Engineer: This 66-residue minibinder covers a surface of strands, loops and helix on NADPH-dependent 7-cyano-7-deazaguanine reductase.

The target: MTGIREGEKELSLLGSKTEYRNDYAPEVLEAFTNKHQENDYWVRFNCPEFTSLCPITGQPDFATIYINYIPDVKMVESKSLKLYLFSFRNHGAFHEDCVNIIMKDLIALMQPRYIEVWGDFTPRGGISIVPFCNYGKPGSRYELLAEKRMETHH

The starting binder, our first incumbent: QESPQSAWLRSLADSVFNGDEDGFGGVLEDPEFRAYIIQVLDYVAQSDDPRDRDLARRLAAALLAQ

Folding the sequences together gives this model.
Amino acid sequence: MTGIREGEKELSLLGSKTEYRNDYAPEVLEAFTNKHQENDYWVRFNCPEFTSLCPITGQPDFATIYINYIPDVKMVESKSLKLYLFSFRNHGAFHEDCVNIIMKDLIALMQPRYIEVWGDFTPRGGISIVPFCNYGKPGSRYELLAEKRMETHH
Amino acid sequence: QESPQSAWLRSLADSVFNGDEDGFGGVLEDPEFRAYIIQVLDYVAQSDDPRDRDLARRLAAALLAQ
Repeated sequence: MTGIREGEKELSLLGSKTEYRNDYAPEVLEAFTNKHQENDYWVRFNCPEFTSLCPITGQPDFATIYINYIPDVKMVESKSLKLYLFSFRNHGAFHEDCVNIIMKDLIALMQPRYIEVWGDFTPRGGISIVPFCNYGKPGSRYELLAEKRMETHH
Repeated sequence: QESPQSAWLRSLADSVFNGDEDGFGGVLEDPEFRAYIIQVLDYVAQSDDPRDRDLARRLAAALLAQ
């Protein structure tokens, strides 16, 4: 009978508690059923923990990511959203790309009636970058909402 | 408006000093993520913002002491 039973057991338990992905991982996203499908209502996530390391310099970029949506049938589970956003930390520094990727992945997950994603990113060379993207279900009144929000967003 | 760097530090400080389970909560128990956080704090410790520098140094010391 051999081995380091305590060390192996402790490592196995640590590995089984929470798996934090190092690379972009949309597959960790989870959804649950909206119990109030007859109502339109806003759900907002303010996400100040967003970072991404430059793959060349190793220097971090910081952003607050804002996600506002009107759910249809499905809603994103908030703990899975946290894990998903943490998976961007080694992804790279494409600011407008990040908000568009996040919106695309959340649309694929939960087909919301309306969604907008935008971010306040650390300035580069003195330029402040605040990309905004949105989406309303095609052929619905939420498409008109998306157009109006694009005109009024500042 | 609070900069994204300052907002990040404040969220981390809530988890480290005040036990806030939102935001960074349980992620700080993961050794790989903890090492990443310390790497980010080392960068912020060189910030032009004196409040961010001080907070980053205190956070790094607290995380290394654990």

Analyst: All structures and binding effects here come from computation, not measurement.

Engineer: Changes are always to the binder, and the partners they touch are the target's. V27 rests against Y20 and F86, and its backbone hydrogen-bonds to Y20. What is the impact of V27→A?

Analyst: Positive, by prediction, so it becomes the incumbent. Alanine keeps both Y20 interactions and releases F86, suggesting a smaller side chain fits more comfortably.

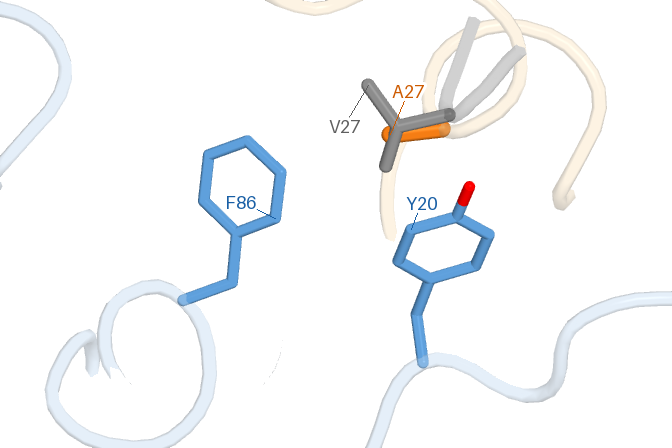
V27→A beside target Y20 and F86, with the old side chain gray, the new orange and target residues blue. Here and below, any dashes link polar atoms that lie close in one sampled model; the description keeps to bonds found in a majority of the models.

Engineer: Q5, in helix 1, lies against F62. Does Q5→M leave affinity intact?

Analyst: No, predicted affinity drops. Methionine still touches F62, while binder E32 trades its N22 hydrogen bond for a salt bridge with R89. These contacts don't clearly explain the loss.

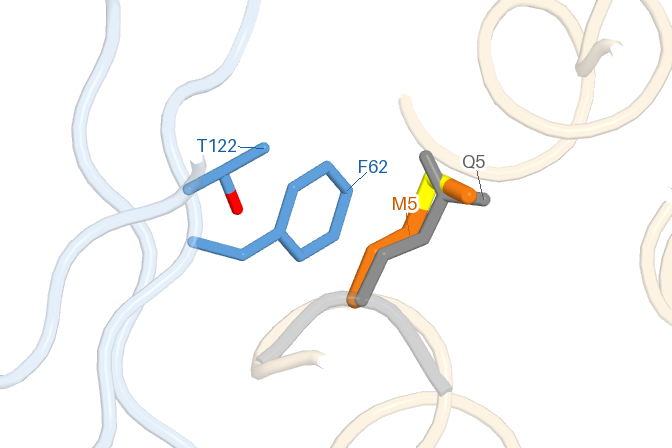
Q5→M beside target F62 and T122.

Engineer: G23, in a loop, hydrogen-bonds to K82 through its backbone. The G23→I variant and the incumbent bind about equally: true or false?

Analyst: False; modelled binding is far worse. Isoleucine meets K82 and F86 but loses the bond. The loop may need glycine's backbone freedom.

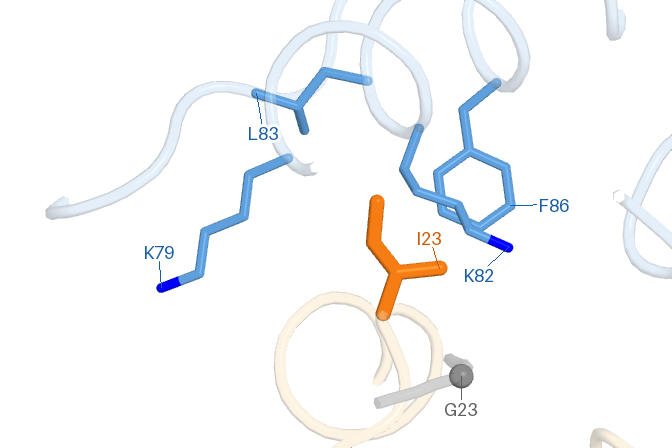
G23→I near target K82 and F86, with the old binder overlaid on the new pose.

Engineer: A27 holds Y20, and Y43 in helix 3 covers Q59, P60 and F62. Does A27→V with Y43→W reduce affinity?

Analyst: Yes, computed affinity decreases. Valine regains F86 but loses the Y20 hydrogen bond, and tryptophan misses F62. Either could contribute.

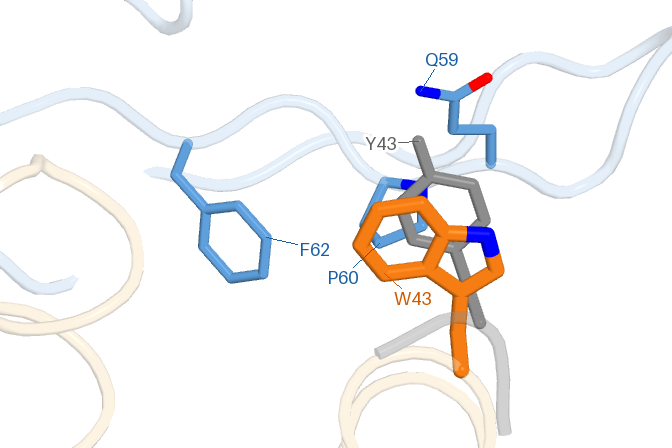
Y43→W beside target Q59, P60 and F62.

Engineer: F24, in helix 2, sits against E49 and F86. Which way, if any, does F24→W move binding?

Analyst: Downward, in the model. Tryptophan keeps both partners, but binder G23 loses K82 and binder A27 shifts from Y20 to F86. The larger ring probably displaces its neighbours.

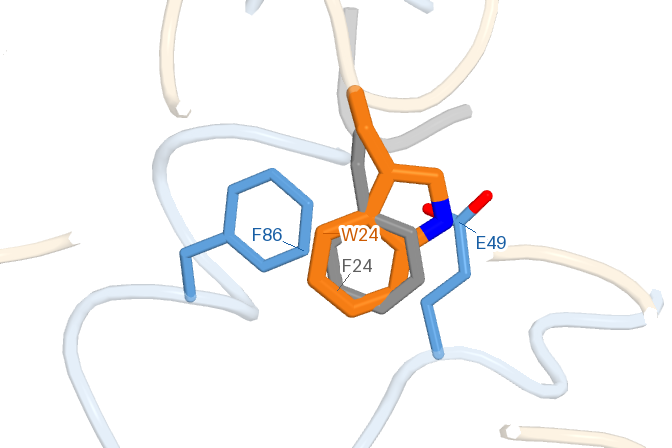
F24→W near target E49 and F86, with the old binder overlaid on the new pose.

Engineer: Y36, in helix 3, hydrogen-bonds to T51 and touches L53 and R89; Y43 covers Q59, P60 and F62. Does Y36→I with Y43→F weaken or strengthen the grip?

Analyst: It greatly weakens the predicted grip. The binder cannot be placed reliably, so neither change can be singled out.

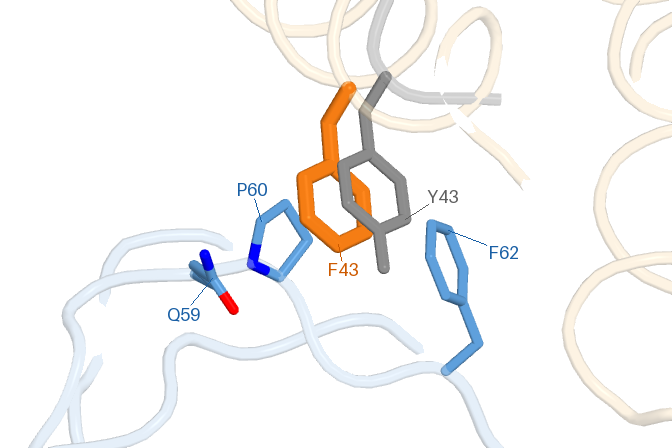
Y43→F beside target Q59, P60 and F62.

Engineer: Back to G23 and its backbone bond with K82. How would you describe the impact of G23→M?

Analyst: Strongly negative, by prediction. Methionine reaches P48 and E49, which apparently cannot make up for losing that bond.

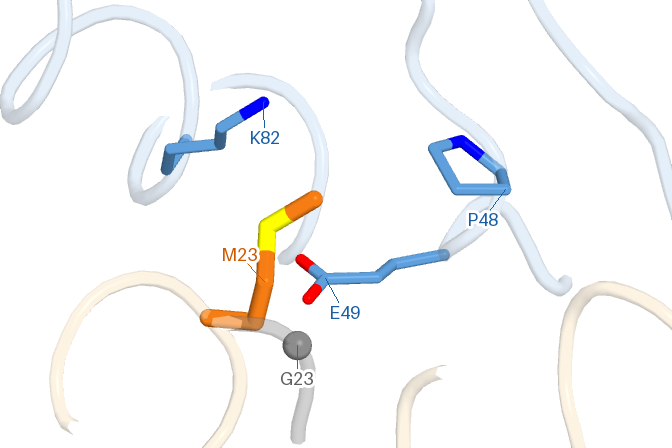
G23→M beside target P48, E49 and K82.

Engineer: Does G23→N, at the same K82 contact, preserve affinity?

Analyst: No, expected affinity falls, though less than with isoleucine or methionine. The backbone bond survives, perhaps softening the loss, but glycine's size or flexibility seems to matter too.

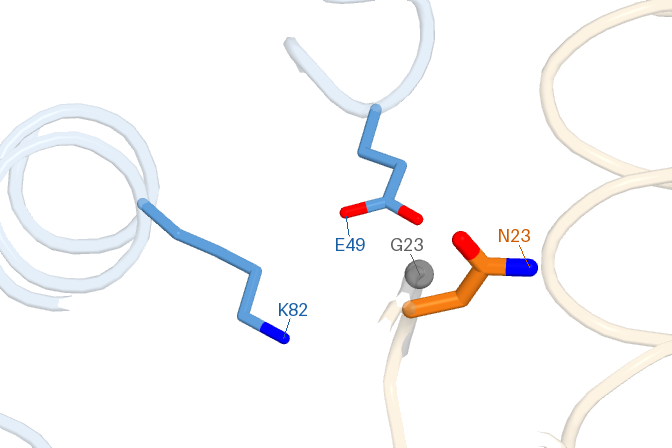
G23→N beside target E49 and K82.

Engineer: Y36→T replaces the tyrosine touching T51, L53 and R89. True or false: binding stays about equal?

Analyst: False; the variant is predicted to bind worse. Of those partners, threonine keeps only R89. Its hydroxyl probably cannot reach T51.

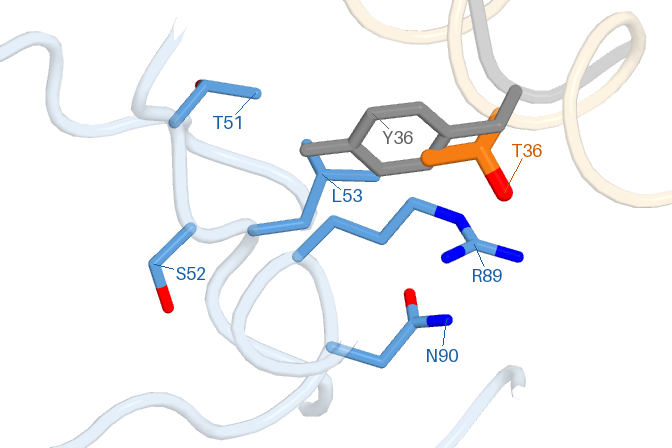
Y36→T beside target T51, L53 and R89.

Engineer: Does F24→I, removing the ring against E49 and F86, reduce affinity?

Analyst: Yes, computed affinity falls sharply. Isoleucine touches the same partners, so contacts alone don't explain it. A flat ring may fit where a branched chain cannot.

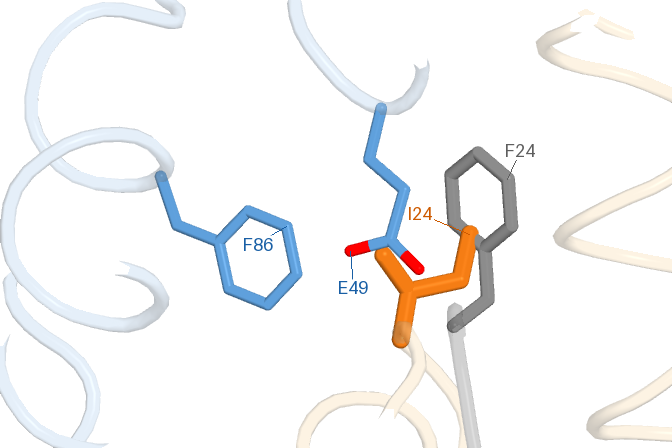
F24→I beside target E49 and F86.

Engineer: F33, in helix 3, leans on F86 and R89. In what direction does F33→Q move binding?

Analyst: Steeply downward, in the model. Glutamine touches Y20 and hydrogen-bonds to N22 and R89, while binder F24 loses F86. Polar bonds seem a poor substitute for the aromatic cluster.

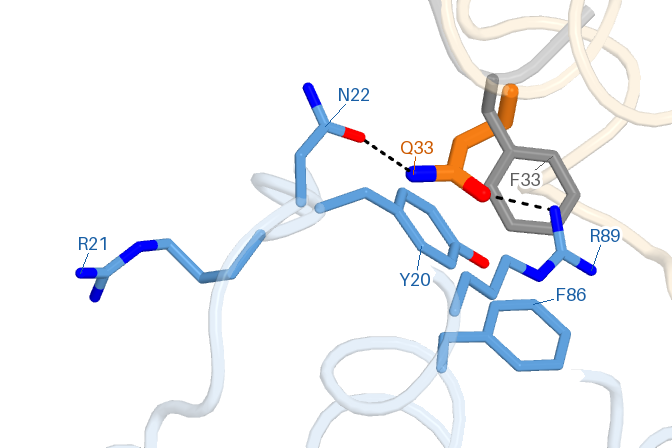
F33→Q beside target Y20, N22, F86 and R89.

Engineer: Does F24→N, at the E49 and F86 contact, loosen or tighten the grip?

Analyst: It loosens the predicted grip considerably. Asparagine hydrogen-bonds to K82 and touches F86 but leaves E49, and binder Y36 loses its T51 bond. Phenylalanine's size and shape both appear important.

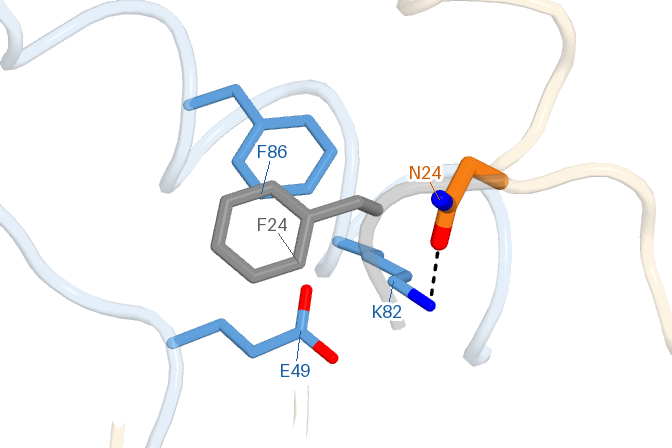
F24→N near target E49, K82 and F86, with the old binder overlaid on the new pose.

Engineer: S11, in helix 1, touches and hydrogen-bonds to E49. What is the impact of S11→H?

Analyst: Positive, as computed, and it joins A27 in the incumbent. Histidine gives up the bond but lies against both P48 and E49, while binder F33 gains Y20. Broader packing probably outweighs the lost bond.

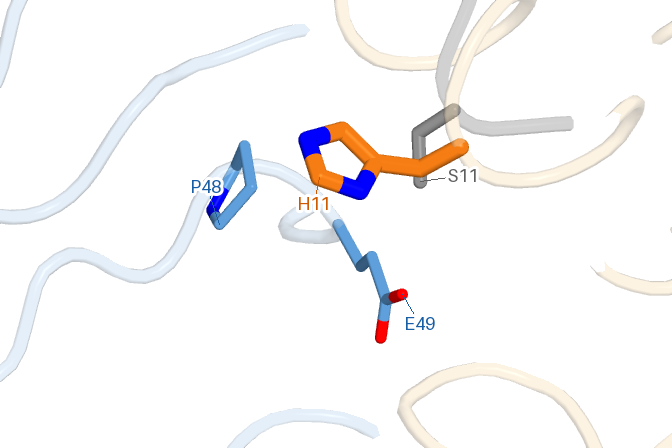
S11→H beside target P48 and E49.

Engineer: A7, in helix 1, has no lasting contact. Y36 now hydrogen-bonds to T51 and the R89 backbone, and rests on R89. Does A7→K with Y36→W leave affinity unchanged?

Analyst: No, predicted affinity increases, and both carry forward. Lysine reaches P48; tryptophan covers T51 and R89 and hydrogen-bonds to N90. Binder W8 trades T51 packing for hydrogen bonds to T51 and the E49 backbone, while binder Y43 loses F62. The new contacts may explain the gain, but neither change earns sole credit.

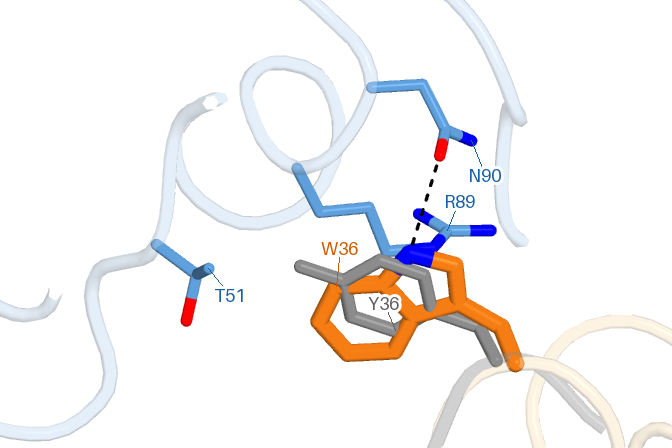
Y36→W beside target T51, R89 and N90.

Engineer: F33 now meets Y20, F86 and R89, and Y43 meets Q59 and P60. F33→Q with Y43→S matches the incumbent: true or false?

Analyst: False; modelled binding is far worse. Glutamine again abandons F86 and bonds to N22 and R89, while serine bonds to Q59 and touches P60. F33→Q is costly alone, so serine's share is unclear.

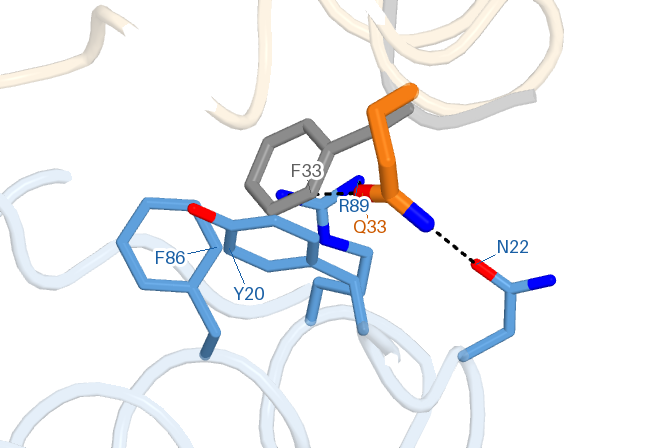
F33→Q beside target Y20, N22, F86 and R89.

Engineer: P4, in helix 1, nestles against A63, D120, F121 and T122, and F33 against Y20, F86 and R89. Does P4→A with F33→Y reduce affinity?

Analyst: Yes, expected affinity decreases greatly. Alanine touches just F62 and A63, tyrosine keeps only R89, and binder F24 loses F86. Poorer packing at either site could be responsible.

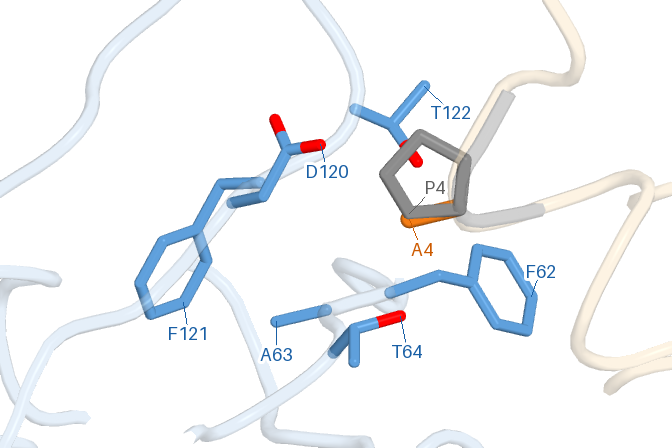
P4→A beside target F62, A63, D120, F121 and T122.

Engineer: Which way does P4→N, in that same niche, move binding?

Analyst: Downward, by prediction. Asparagine hydrogen-bonds to T64 and the F62 and D120 backbones but leaves F121 and T122. Binder Q5 and W8 also lose their bonds to T122 and E49, respectively. Proline's rigid ring may seat the helix better.

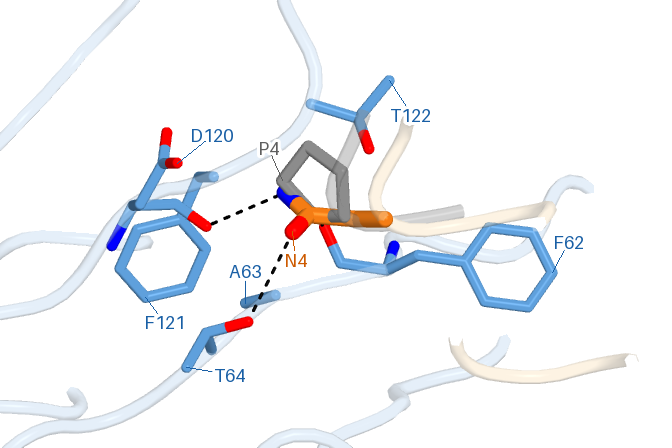
P4→N beside target F62, T64, D120, F121 and T122.

Engineer: Which design is best overall?

Analyst: The one carrying V27→A, S11→H, A7→K and Y36→W. It is predicted to bind far better than the start, with a confidently modelled interface.

Its sequence: QESPQSKWLRHLADSVFNGDEDGFGGALEDPEFRAWIIQVLDYVAQSDDPRDRDLARRLAAALLAQ

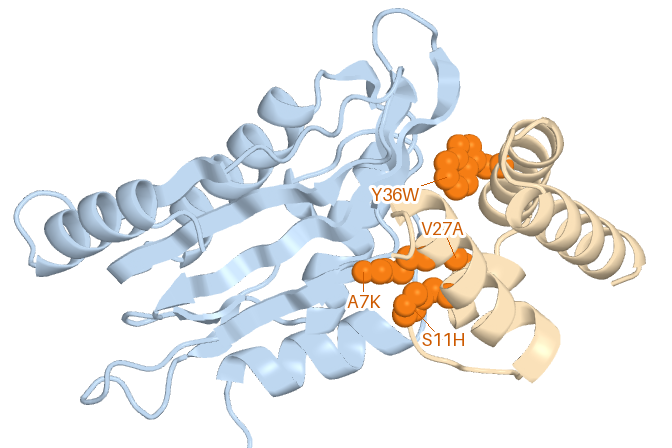
The final complex, with the target pale blue, the binder pale orange and side chains that differ from the start as orange spheres.

Engineer: What does this target want from a binder?

Analyst: The predictions favor phenylalanines at binder positions 24 and 33 around target F86, glycine at 23 with its backbone bonded to target K82, and a small alanine at 27 beside target Y20. In helix 1 they favor proline at 4 against target F121 and T122, and histidine at 11 over target P48 and E49. Lysine at 7 and tryptophan at 36 are favored as a pair.

Binder W8, V40 and V44 cover target F62, though no variant changes them, and binder Y43, on target Q59 and P60, is never changed alone. The predictions argue against adding a side chain at 23, resizing the ring at 24, shortening 36 to threonine or placing methionine at 5. They also disfavor trading ring packing at 4, 24 or 33 for new hydrogen bonds.